A surface that mixes exposed hydrophobic side chains with charged ones sets a binder an awkward chemical problem: covering the greasy parts can also take water away from the charges next door. The site here, on a diadenosine tetraphosphate (Ap4A) hydrolase from Fodinicurvataceae, is such a surface, with proline, methionine and tyrosine lying among arginines and aspartates. The binder is a helical miniprotein of 74 residues. All structures and binding outcomes here are computed, and none has been measured.

Target sequence: MQPDVEIHPALLKDCHDIGRLRMSRLLLMDEAAWPWLVLVPMRPNKVDWDDLDPMDSYRVCDEIRECSLALKRLYSPIKVNVAALGNQVPQLHIHVIARFEKDPAWPRPVWGVTEKRRYEPHALQQRIAEIERELHSSLGFADRKG

Starting binder: MTVEEVRAKLDELRALVRADAIDEPSFKSQMFGLLAIAVKRFDDPEWKAALDRMGDVYDEFLAVQEEKRRRGRQ

The binder starts with its second and third helices against target P54, M55 and Y58 and the charges around them. Each candidate is made from the working design, the best so far, and compared with it. Edits are always in the binder, and the target's residues are identified as such.

The first candidate combines V3->I in helix 1, F42->Q in the loop between helices 2 and 3, and A63->V in helix 3. None of the old residues has a steady target contact. Predicted binding is improved, and all three edits enter the working design. Q42 now grazes target Y58 and V63 grazes target M1, while I3 makes no lasting contact. Those light touches may help, but the credit cannot be divided.

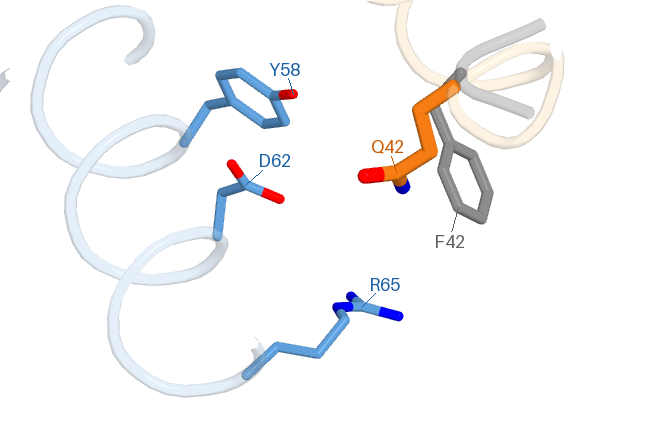
F42->Q with target Y58, D62 and R65, with the old side chain in gray, the new one in orange and target residues in blue. Each close-up shows one of several predicted models, with close polar atoms joined by dashes; only those that persist from model to model count as bonds in the text.

D59->T changes a helix 3 aspartate that forms salt bridges with target R43 and R59. Computed binding goes down sharply, and the candidate has no reliable docked position. Threonine is neutral and branches close to the backbone, so it probably cannot replace a carboxylate held between arginines.

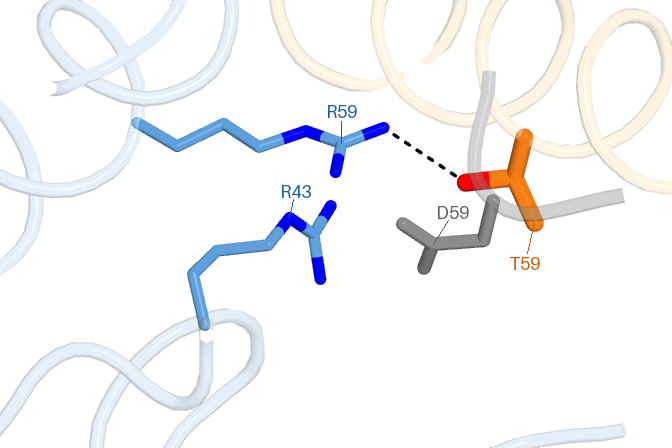
D59->T with target R43 and R59.

Also in helix 3, D52->F replaces an aspartate that rests against target R22. The calculation favors this edit, and it is carried forward. F52 lies against the same arginine, while binder Q42 gains a hydrogen bond to target Y58 and binder D59 gains contact with target P3. Arginine has a flat head and a hydrocarbon stalk, which may explain why a ring suits it better here than an acid that formed no salt bridge.

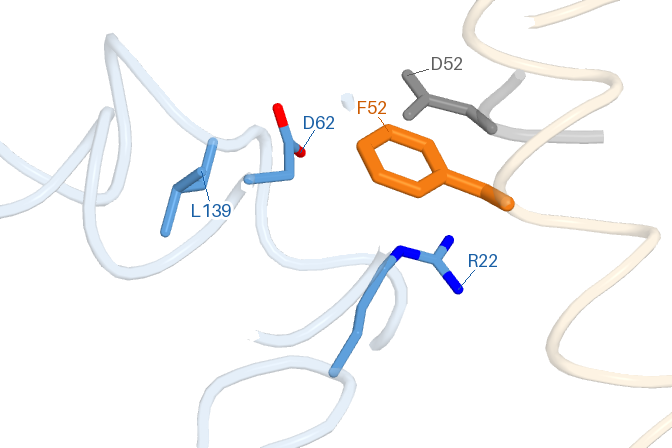
D52->F with target R22, D62 and L139.

The next candidate pairs F32->R with F52->Y. F32, in helix 2, covers target D53 and P54, and F52 meets target R22. The predicted effect is negative. Y52 keeps the arginine contact, but R32 only brushes P54 and forms no salt bridge with D53. Lost packing at 32 is a plausible cause, though the new hydroxyl at 52 could contribute.

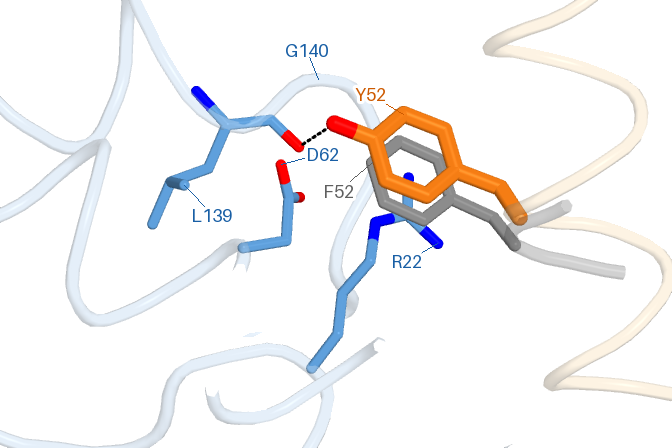
F52->Y with target R22, D62, L139 and G140.

F52->E exchanges the ring on target R22 for a long acidic side chain. Predicted binding is reduced. E52 hardly reaches the arginine, and the Q42 hydrogen bond and the extra D59 contact that arrived with phenylalanine both disappear. With aspartate and glutamate each behind phenylalanine, this position seems to reward packing more than opposite charge.

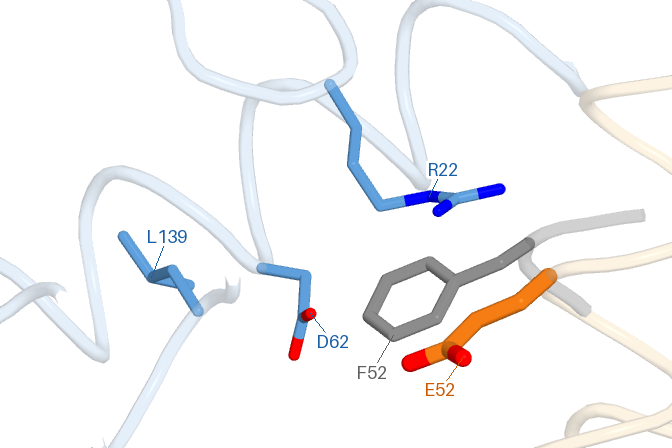
F52->E with target R22, D62 and L139.

S29->K alters a helix 2 serine with no regular partner on the target. Predicted binding is essentially unchanged, and the working design keeps serine. K29 finds no partner either, which fits the neutral result. Elsewhere, binder K48 comes near the like charge of target R65, without an evident net cost.

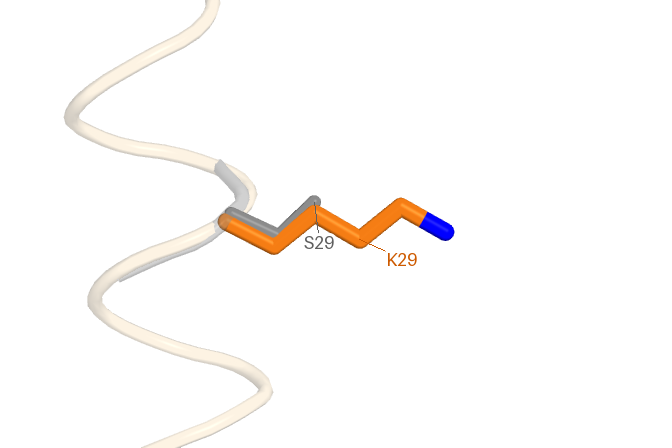
S29->K, with no target residue close enough to be drawn.

K28->R and L35->H come together in helix 2. In the current model K28 just skims target D53, while L35 nestles against target P54, M55 and Y58. The pair is disfavored by the calculation. R28 makes a salt bridge with D53, but H35 loses P54, and binder D59 loses target P3. A polar ring on a hydrophobic patch may cost more than the bridge returns, although neither edit is tried alone.

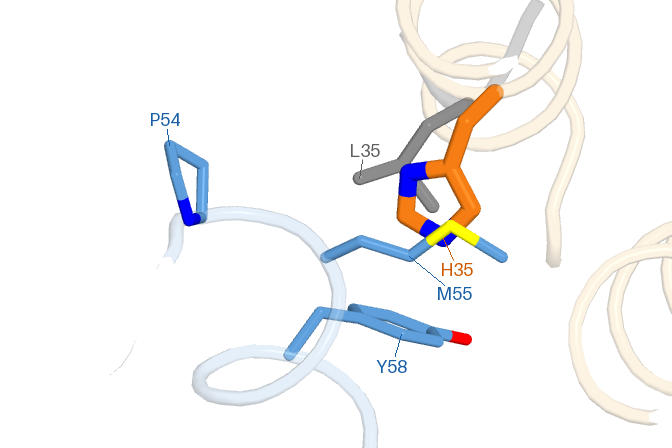
L35->H with target P54, M55 and Y58.

K28->S shortens that same lysine, with its light touch on target D53. Computed binding falls a long way. S28 has no stable contact, binder F32 loses target D53 and binder L35 loses target P54, while binder F52 picks up target L139. The lysine's own contact looks too faint to explain so much, but its length and charge may help keep helix 2 seated.

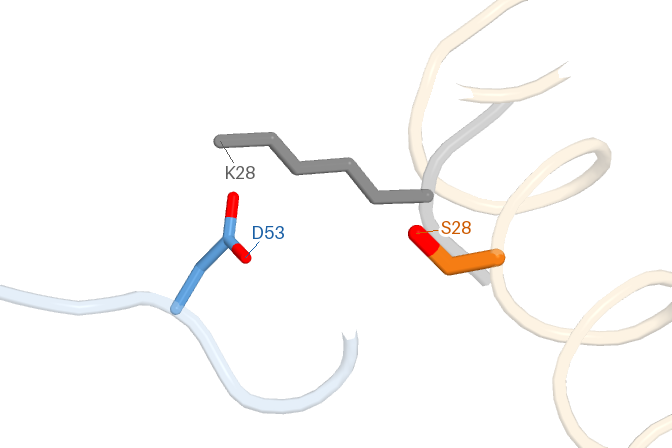
K28->S with target D53.

Another candidate joins V39->I, at a helix 2 position resting on target Y58, with D43->F, at a loop position with no steady contact. Computed binding goes up, and both edits join the working design. I39 stays on the tyrosine, where its extra carbon may fit more snugly. F43 remains off the target, so the contacts do not explain any part it plays, and neither edit can claim the gain alone.

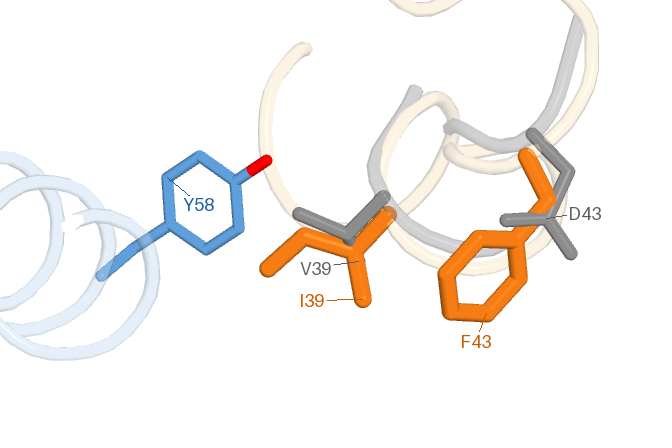
V39->I and D43->F with target Y58.

F32->M and M54->Q change the ring over target D53 and P54 and a helix 3 methionine that lightly touches target M55. The predicted effect is strongly negative. M32 holds only P54, and although Q54 settles against target M55, binder M31 loses its contact there. Together, the flexible and polar replacements probably make a poorer cover for this patch.

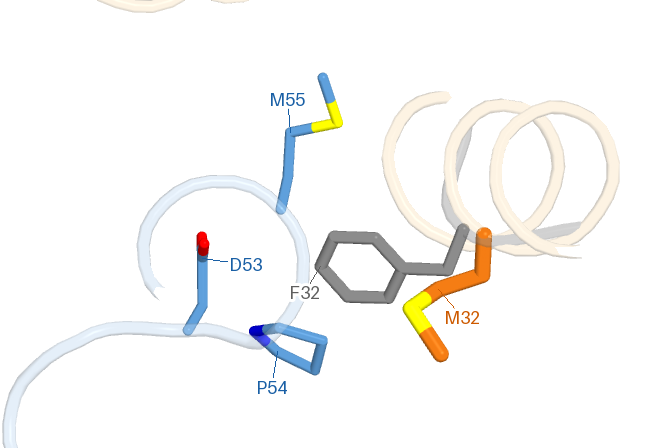
F32->M with target D53, P54 and M55.

Helix 3 next takes L51->F, L62->F and V63->I. L51 sits on target Y58, L62 on target R43, and V63 on target M1 and P3. The calculation disfavors the set. F51 spreads onto target R59 and D62, F62 stays on R43, and I63 trades P3 for target Q2. The extra bulk may crowd charged groups that need water or polar partners, so wider contact need not mean a better fit.

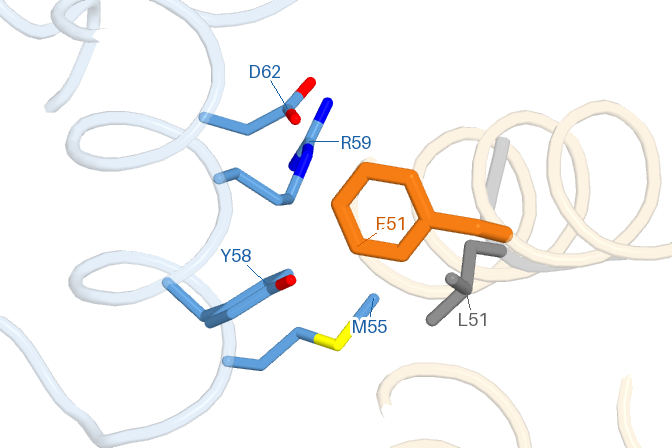
L51->F with target M55, Y58, R59 and D62.

F32->I, D59->N and V63->F edit the ring on target D53 and P54, the aspartate that bridges target R43 and R59 and touches P3, and the valine on target M1 and P3. Predicted binding is greatly reduced. N59 hydrogen-bonds to both arginines and the M1 backbone, but the salt bridges are gone. I32 loses D53, F63 loses P3, and binder Q42 loses its hydrogen bond. The missing charge is a likely contributor, given the threonine result, though it is not isolated here.

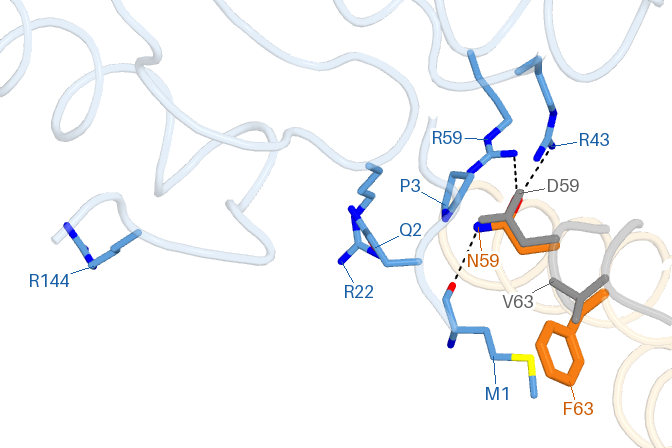
D59->N and V63->F with target M1, Q2, P3, R22, R43, R59 and R144.

K28->F, L35->Y and I39->Y line helix 2 with aromatic rings. K28 now forms a salt bridge with target D53, L35 contacts target P54, M55 and Y58, and I39 shares that tyrosine. The calculation strongly disfavors this candidate and cannot place it with confidence. Removing the charge while enlarging closely packed side chains may keep the helix from lying flat.

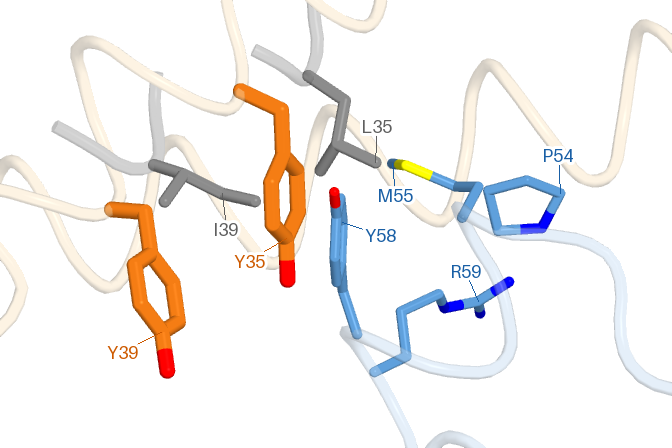
L35->Y and I39->Y with target P54, M55, Y58 and R59.

Q42->V comes with Y58->L. Binder Q42 hydrogen-bonds to target Y58, while the binder's own Y58, in helix 3, hydrogen-bonds to target D53 and lies against D53 and M55. Computed binding drops steeply, and no dependable pose emerges. Neither new side chain can form a hydrogen bond, which is a reasonable explanation, but their shares are unknown.

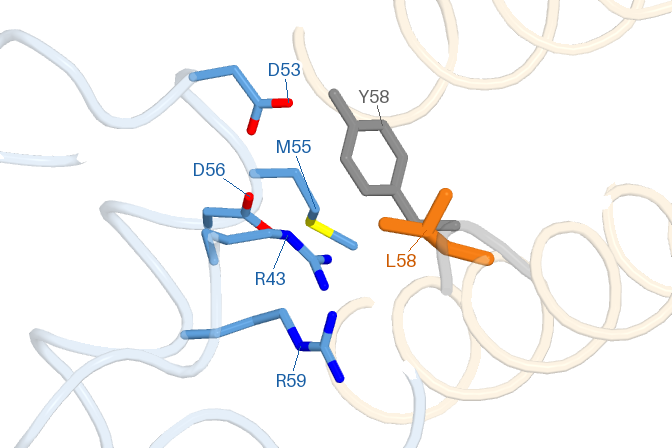
Binder Y58->L with target R43, D53, M55, D56 and R59.

Q42->W puts a large ring in place of the loop glutamine bonded to target Y58. The predicted effect is negative. W42 finds no steady contact, and binder F32 newly touches target M55. That extra packing apparently does not make up for the lost hydrogen bond.

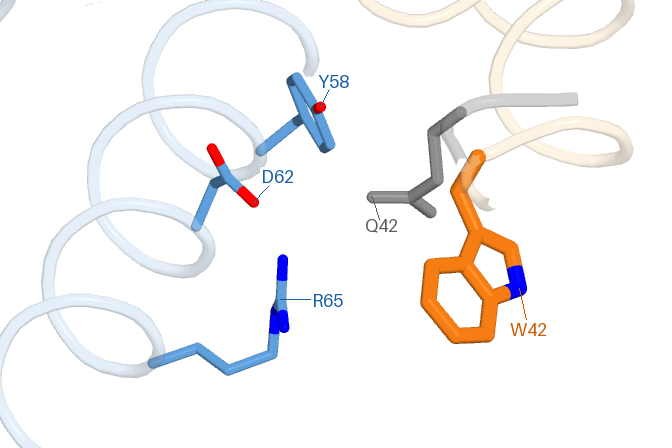
Q42->W with target Y58, D62 and R65.

G55->F adds a side chain in helix 3 where the glycine backbone hydrogen-bonds to target R59. Predicted binding is much reduced. F55 presses on target M55, Y58 and R59, but the backbone bond is lost. Glycine probably lets the helix approach closely, and a ring acts as a wedge.

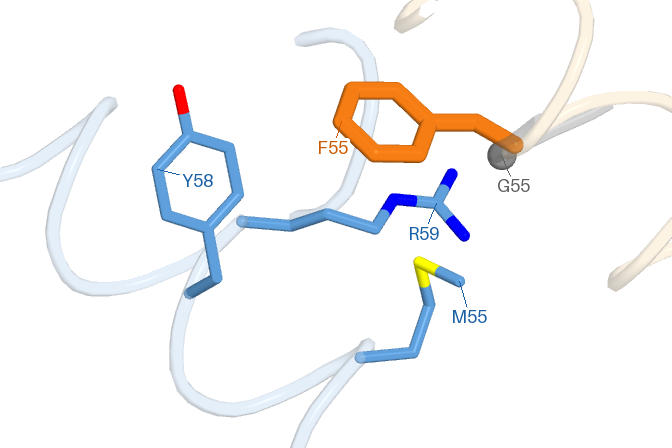
G55->F with target M55, Y58 and R59.

Q42->I offers a branched hydrophobic residue in place of the hydrogen bond to target Y58. It is heavily disfavored by the calculation. I42 does lie against the tyrosine, and binder F32 again gains target M55. Since phenylalanine, valine, tryptophan and isoleucine all appear in designs that trail their glutamine counterparts, a polar partner seems to suit this spot.

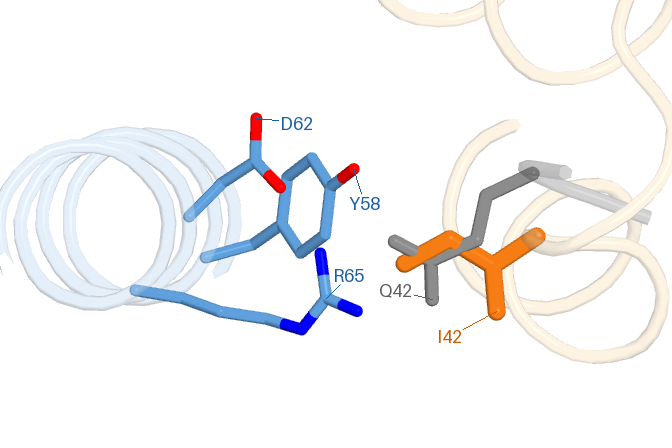
Q42->I with target Y58, D62 and R65.

F32->L, I39->A and L62->E change residues resting on target D53 and P54, target Y58 and target R43, respectively. Computed binding goes down. L32 keeps only P54, A39 still touches the tyrosine, and binder M54 gains contact with target M55. E62 stays against R43 without a salt bridge and sits near the like charge of target D53. Thinner packing and repulsion could both contribute.

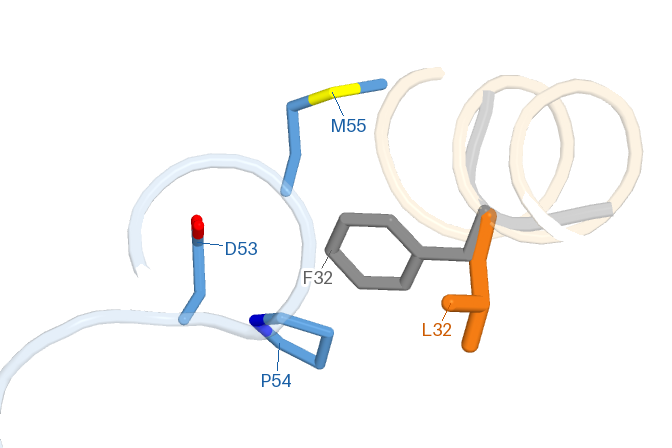
F32->L with target D53, P54 and M55.

L35->S, I39->V and K48->A each shrink a side chain. L35 covers target P54, M55 and Y58, I39 meets the same tyrosine, and K48, in helix 3, hydrogen-bonds to it while forming a salt bridge with target D62. The predicted effect is large and negative, and the binder's placement becomes uncertain. Valine served at 39 in earlier designs, so suspicion falls mainly on the lost leucine and lysine.

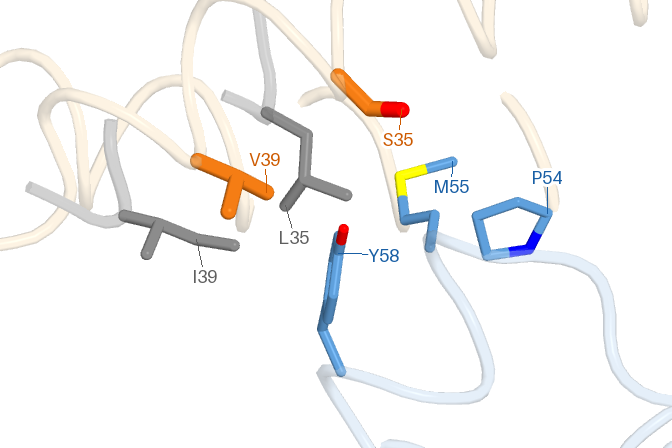
L35->S and I39->V with target P54, M55 and Y58.

The best design overall is the one reached with V39->I and D43->F, which also carries V3->I, F42->Q, D52->F and A63->V. Its predicted binding is far better than that of the start, and its interface is modelled with confidence.

Final binder: MTIEEVRAKLDELRALVRADAIDEPSFKSQMFGLLAIAIKRQFDPEWKAALFRMGDVYDEFLVVQEEKRRRGRQ

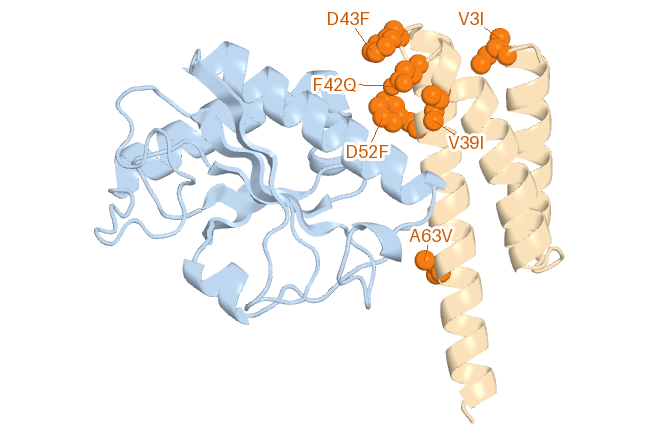
The whole final complex, with the target in pale blue, the binder in pale orange and side chains that differ from the start as orange spheres.

The predictions favor a close hydrophobic cover over target P54, M55 and Y58, supplied by binder M31, F32, L35, I39 and L51. Every candidate that replaces F32 or L35 fares worse, although always alongside other edits. Binder F52 suits target R22 better than either acid, and G55 appears to need its lack of a side chain.

Around that cover, the predictions favor specific polar partners. The clearest cases are binder D59, between target R43 and R59, and binder Q42, at target Y58. Binder K28 and Y58 attend to target D53, while binder K48 pairs with target D62 and binder D56 with target R22, though the last pairing is never tested. What they argue against is neutralizing 59, trimming 28 to serine, putting a hydrophobic residue at 42, or adding bulk where the helices already lie close to the target.